Interviewer: An isoleucine on one of the target's strands is touched by the binder's strand and both its helices. The target is an ASCH domain-containing protein from Micrococcales, possibly one domain of it, and the minibinder has 63 residues.

Target: MLDLVLTGVKTGTASSLWDYEATSDPQPFAGELSIVLDGRGEPRAVIETLRVDTVPFMQVSAEHAYAEGEGDRTLAHWREVHERYWRTHSENPRGFAPDMPVICETFRVIHPG

Starting binder: GSFKRPSSSNMLSVDDDTPEGREALIKFLKRFKGVDASNMTFDELFRMFLRVVYGDDDDDFFQ

How should we read the results?

Designer: Every structure and binding effect here is computed, so none is an experimental finding. That isoleucine is Ile35. Edited residues are always the binder's, and their contact partners are the target's. Each design is compared with the baseline, the best so far.

Interviewer: Take Pro6Ser+Met11Lys+Glu23Ile+Asp43Ser. Loop residue Pro6 touches target Asp19, Tyr20 and Asp25, while strand residue Met11 rests against Met1, Ile47 and Phe107. The other two, in helices, have no lasting contact. Is predicted binding better, worse or the same?

Designer: Worse. The pose shifts, Ser6 makes a backbone hydrogen bond to Tyr85, and Lys11 lies against Ser34, Val36 and Ile47. A charge in methionine's greasy site may be costly, but no edit is isolated.

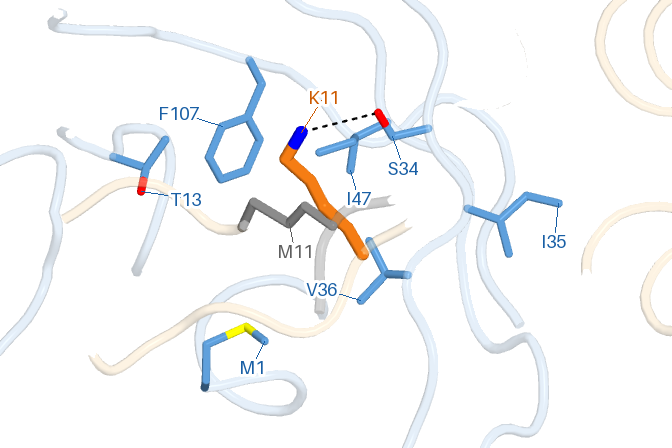
Met11Lys near target Met1, Ile47 and Phe107, with the old side chain gray, the new one orange and target residues blue. Only one of the repeated predictions is pictured each time, with dashes for its possible hydrogen bonds; the description keeps to bonds found in a majority of the models.

Interviewer: Now Pro6Asn alone, replacing that same proline beside Asp19, Tyr20 and Asp25. Does predicted binding drop?

Designer: No, it holds about steady. Asn6 hydrogen-bonds to Thr13, Glu68, His82 and the Ala14 backbone, but binder Phe3 leaves Val81 and His82. The loop seems to trade one set of contacts for another.

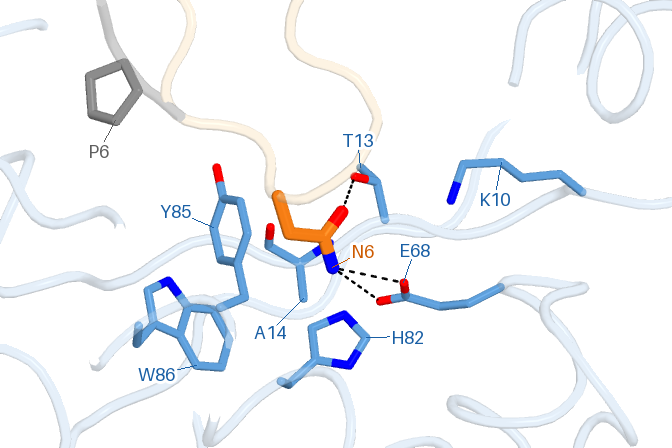
Pro6Asn near target Thr13, Ala14, Glu68 and His82, with the old binder laid onto the new pose.

Interviewer: Ala24, in the first helix, only grazes target Ile35 and Pro43. Is Ala24Val a poorer binder in the model?

Designer: No, roughly equivalent. Valine settles against Ile35, apparently adding too little to matter, so we still have the starting baseline.

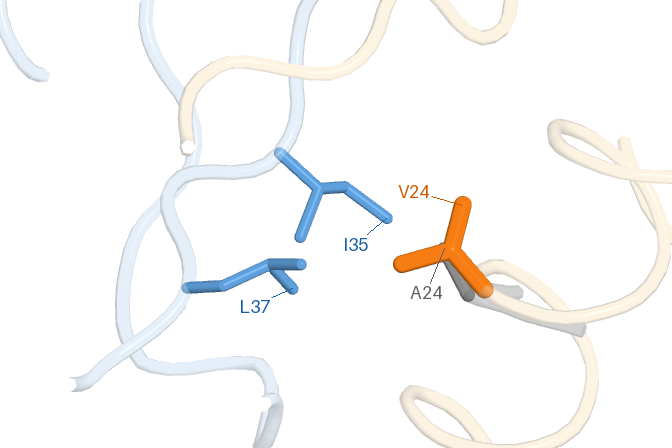
Ala24Val beside target Ile35 and Leu37.

Interviewer: Strand residue Ser13 touches target Glu32 and hydrogen-bonds to it. Where do the predictions put Ser13Pro: ahead, behind or level?

Designer: Ahead, and it becomes the baseline. Proline keeps the Glu32 contact without the hydrogen bond. Its ring restricts the backbone, which may hold this stretch in a shape suited to the target. The binder's N-terminal loop also rearranges, bringing Lys4 against Asp19 and Tyr20.

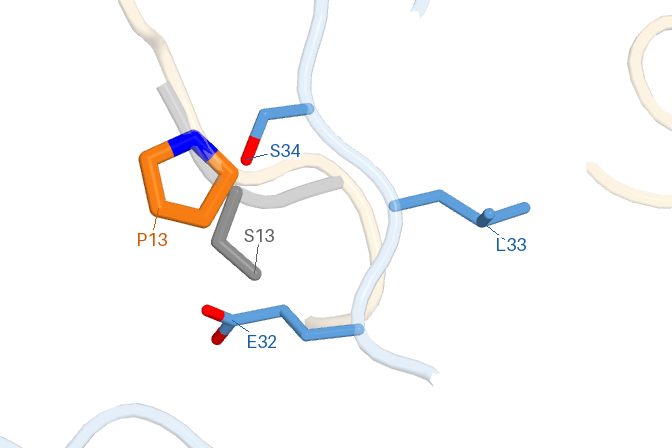
Ser13Pro beside target Glu32, Leu33 and Ser34.

Interviewer: Val52, in the second helix, just brushes target His111. Does Val52Trp lower the computed binding?

Designer: Yes, it drops. Tryptophan makes fuller contact with His111, yet binder Lys4 loses Asp19 and Tyr20 as the loop moves again. The bulk may be awkward here, though the local contacts don't explain the loss.

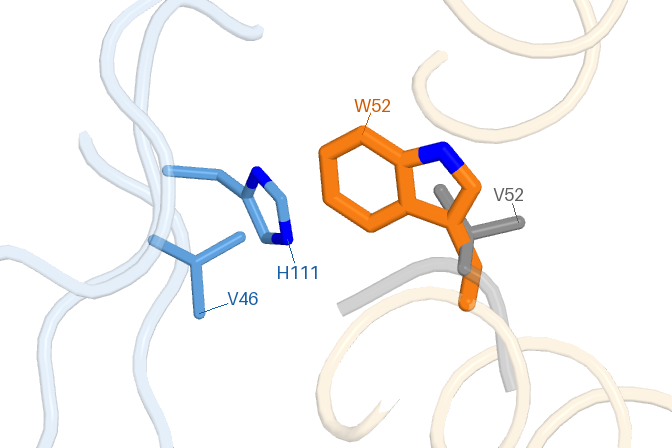
Val52Trp near target Val46 and His111.

Interviewer: Its neighbour Val53 sits against target Val46, Ile110 and His111. Is Val53Ile predicted to bind more poorly?

Designer: No, about equally well. Isoleucine keeps those partners and reaches Leu33 too. This largely hydrophobic patch seems content with either branched side chain, and we keep valine.

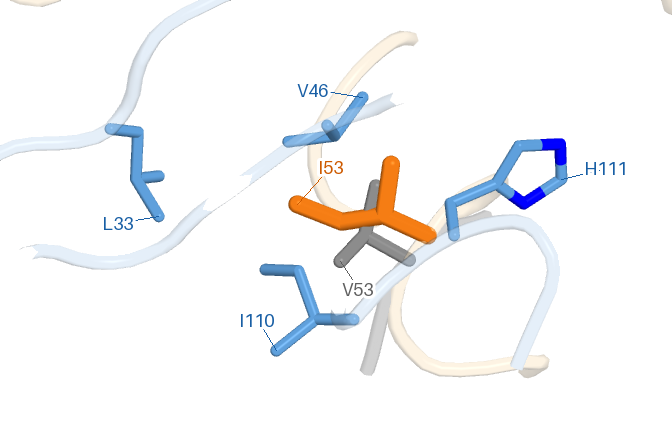
Val53Ile among target Leu33, Val46, Ile110 and His111.

Interviewer: Consider Phe3Leu+Leu12Gln+Leu25Asn+Phe46Val. Phe3's backbone bonds to target Tyr85. Leu12 pairs with the Ile35 backbone and leans on Leu37. In the helices, Leu25 skims Ile35 and Phe46 skims Leu33. Better, worse or the same in the model?

Designer: Worse. Leu3 and Gln12 keep the backbone bonds and Asn25 still skims Ile35, but Gln12 loses Leu37 and Val46 of the binder has no stable partner. Polar replacements probably suit this hydrophobic face badly, and the helix edits may weaken the binder's core. The blame can't be divided.

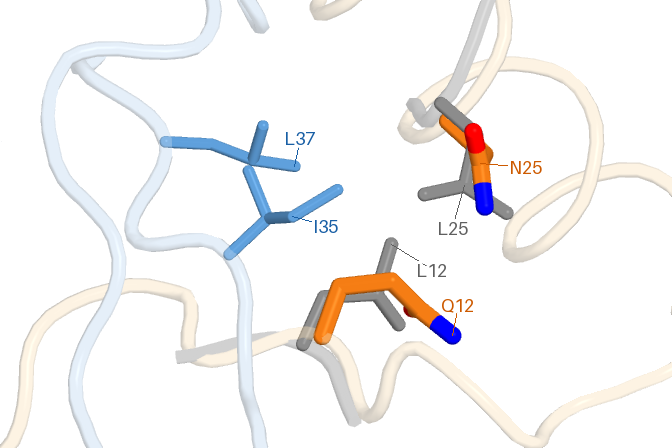
Leu12Gln and Leu25Asn near target Ile35 and Leu37.

Interviewer: Next is Pro6Ala+Ser7Phe+Leu12Ile+Asp15Asn. In this baseline, Pro6 touches target His82, Tyr85 and Trp86, and Ser7 hydrogen-bonds to Lys10, Glu68 and Glu70. Leu12 holds Ile35 and Leu37. Asp15 meets Phe29 and Leu33, close to the similarly charged Glu32. Does predicted binding fall?

Designer: No, it climbs, and all four edits enter the baseline. Ala6 pairs with the Ala14 backbone, Phe7 lies against Val81, His82 and Tyr85, and Ile12 keeps leucine's contacts. Asn15 retains the hydrogen bond to Leu33's backbone without a negative charge beside Glu32, which now forms a salt bridge with binder Arg5. Aromatic packing and reduced repulsion are plausible reasons, but no single edit can take the credit.

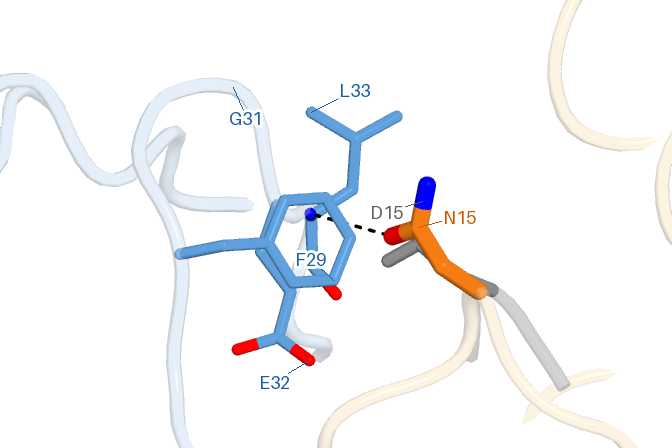
Asp15Asn beside target Phe29, Gly31, Glu32 and Leu33.

Interviewer: Ser9, in the loop, has no regular partner on the target. Is Ser9Lys expected to be a poorer binder?

Designer: No, a comparable one. Lysine finds no partner either, so its charge probably goes unused.

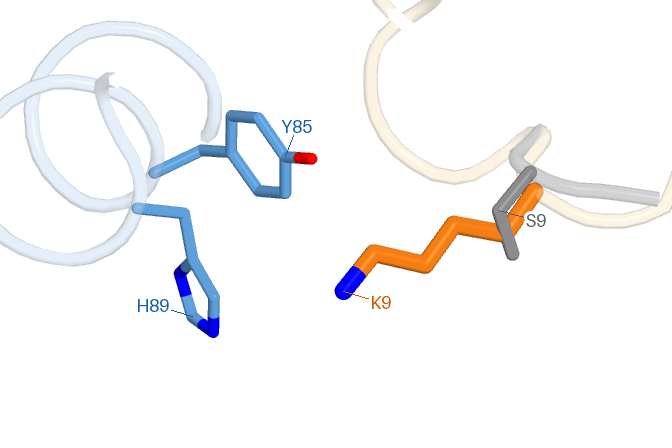
Ser9Lys with target Tyr85 and His89.

Interviewer: Loop residue Asp16 touches target Pro26 and sits near the negative Glu32. Is Asp16Gly predicted to be better, worse or the same?

Designer: Much the same. Glycine gives up both the Pro26 contact and the like-charge pairing. Perhaps they cancel, or neither matters much.

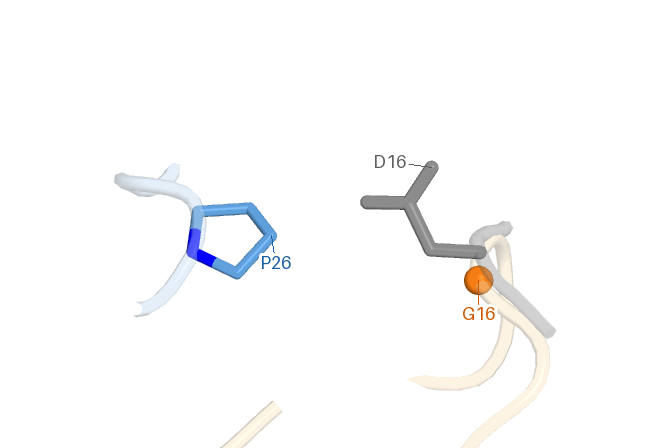
Asp16Gly beside target Pro26.

Interviewer: What about Gly1Ala+Ala6Val+Val14His+Asn15Tyr? Gly1 grazes target Asp25, and Ala6 holds Ala14 and Tyr85. Val14 pairs with the Leu33 backbone and touches Leu33 and Ile35, while Asn15 meets Phe29, Glu32 and Leu33. Does modelled binding drop?

Designer: Yes, steeply. The pose shifts: Ala1 only brushes Met1, Val6 only brushes Ile35 and Leu37, His14 loses steady contact, and Tyr15 lies against Pro26. The hydrogen bonds from these positions to the Ala14 and Leu33 backbones are gone. Larger side chains may not fit where the chains run so close, though which one is responsible is unclear.

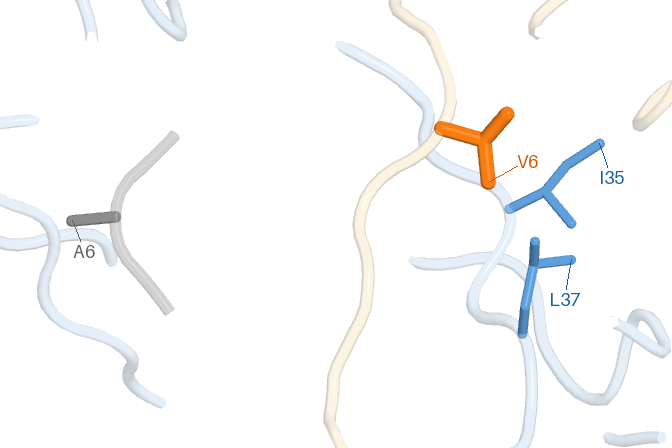
Ala6Val near target Ile35 and Leu37, with the old binder laid onto the new pose.

Interviewer: Lys27, in the first helix, touches target Pro43 and hydrogen-bonds to the Gly41 backbone. Does Lys27Ala come out as a poorer predicted binder?

Designer: No, an equivalent one, near enough. Alanine still touches Pro43, so the lost hydrogen bond seems to be worth little.

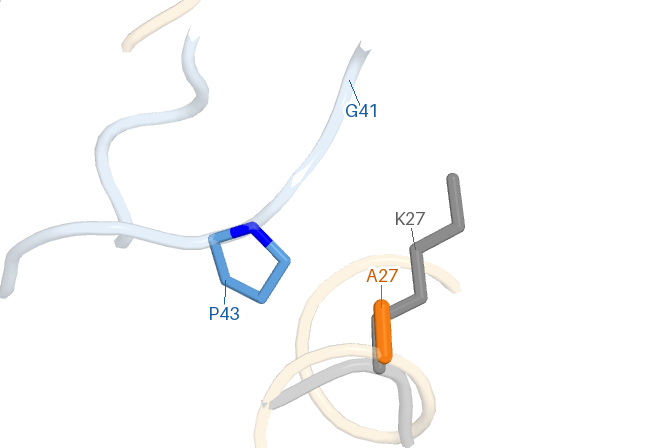
Lys27Ala beside target Gly41 and Pro43.

Interviewer: Back to Asp16, against target Pro26 and near Glu32. Do the predictions rate Asp16Gln higher, lower or level?

Designer: About level. Glutamine keeps Pro26 and removes the charge. Together with glycine, that suggests neither the contact nor the repulsion counts for much here.

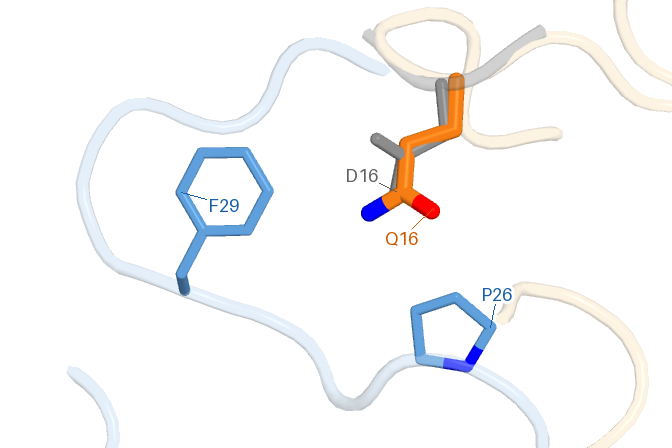
Asp16Gln near target Pro26 and Phe29.

Interviewer: Ser2, near the binder's tip, has no persistent contact in this baseline. Does computed binding slip with Ser2His?

Designer: No, it stays roughly where it was. Histidine doesn't engage the target either, as fits a probably loose chain end.

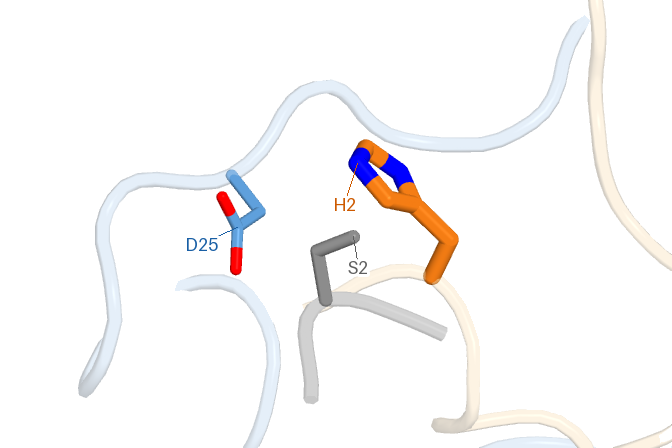
Ser2His with target Asp25.

Interviewer: Leu25, in the first helix, makes only glancing contact with target Ile35. Is Leu25Val modelled as a weaker binder?

Designer: No, a similar one. Valine sits more firmly on Ile35, while small gains and losses appear elsewhere. Either hydrophobic residue seems adequate, and the baseline keeps leucine.

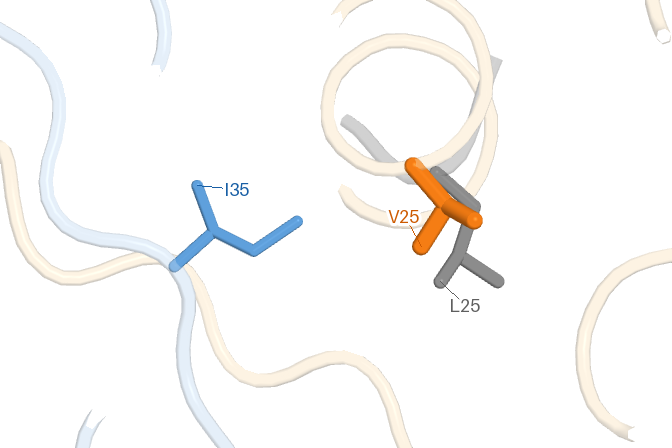
Leu25Val beside target Ile35.

Interviewer: Take Lys4Phe+Phe28Met+Arg31Leu+Phe49Tyr. Lys4 forms salt bridges with target Asp25 and Glu91 and a hydrogen bond with Thr23. Phe28 covers Ile35, Pro43, Val46 and His111. Arg31 bonds to the Pro43 backbone near Arg44, and Phe49 touches Leu33, Ile35 and Val46. Is predicted binding better, worse or the same?

Designer: Far worse. Phe4 occupies lysine's site without its polar bonds, Met28 reaches only Ile35 and Pro43, and Leu31 hardly meets Pro43. Tyr49 keeps its partners but brings a hydroxyl to a greasy patch. Lost charge pairing and thinner packing probably both contribute, though they aren't tested separately.

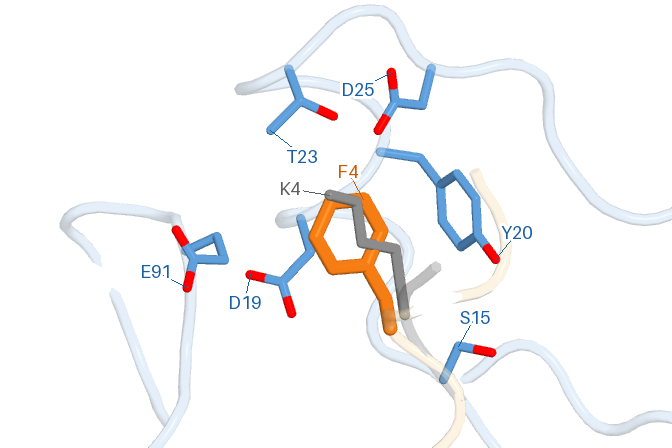
Lys4Phe among target Asp19, Tyr20, Thr23, Asp25 and Glu91.

Interviewer: Then Ser2Pro+Arg5Gln+Leu25Val+Arg31Lys. Ser2 is free and Leu25 skims target Ile35. Arg5 forms salt bridges with Glu32 and Glu105 and bonds to Ser34, while Arg31 holds Pro43. Does predicted binding drop?

Designer: Yes, it drops. Pro2 stays free, Val25 touches Ile35, and Lys31 keeps the Pro43 backbone bond. Gln5 moves to Asp19, Tyr20, Thr23 and Asp25, while binder Lys4 loses its hold on the first three. Leu25Val is neutral alone, and the lost Arg5 salt bridges are my leading suspect, without being isolated.

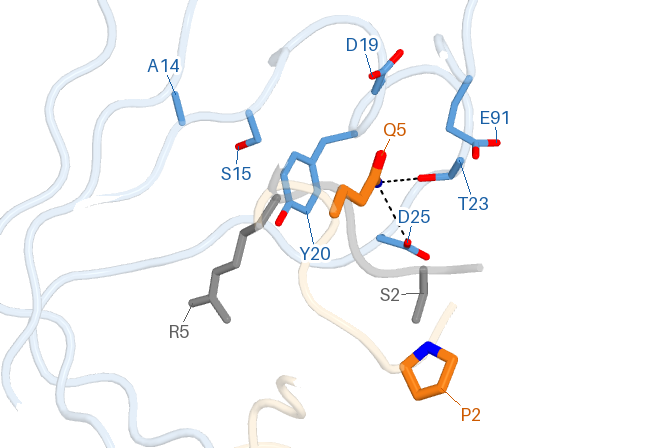
Arg5Gln and Ser2Pro near target Asp19, Tyr20, Thr23 and Asp25.

Interviewer: Which design is best overall?

Designer: The one carrying Pro6Ala+Ser7Phe+Leu12Ile+Ser13Pro+Asp15Asn. It is predicted to bind better than the start, with a confidently modelled interface.

Final binder: GSFKRAFSSNMIPVNDDTPEGREALIKFLKRFKGVDASNMTFDELFRMFLRVVYGDDDDDFFQ

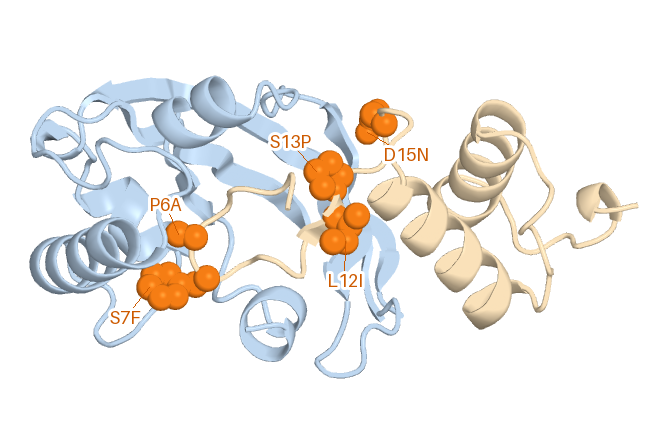
The whole final complex, with the target pale blue, the binder pale orange and side chains that differ from the start as orange spheres.

Interviewer: So what does this target want from a binder?

Designer: The predictions favor a segment that pairs backbone to backbone with target Leu33, Ile35 and Leu37, through binder positions 14, 12 and 10. Proline at 13 is the only edit that helps on its own. They favor hydrophobic side chains at 11, 12 and 14, with Phe28, Phe49 and valine or isoleucine at 53 covering the patch around target Ile35 and Val46.

In the binder's loops, they favor positive Lys4 and Arg5 facing the target's acidic residues, a small Ala6, an aromatic Phe7 against target Val81, His82 and Tyr85, and neutral Asn15 beside target Glu32. Binder positions 2, 9, 16 and 27 tolerate the replacements tried.

They disfavor tryptophan at 52 and, on the less certain evidence of grouped edits, polar or charged residues on the hydrophobic face, bulky ones at 14 and 15, and losing the positive charge at 4 or 5.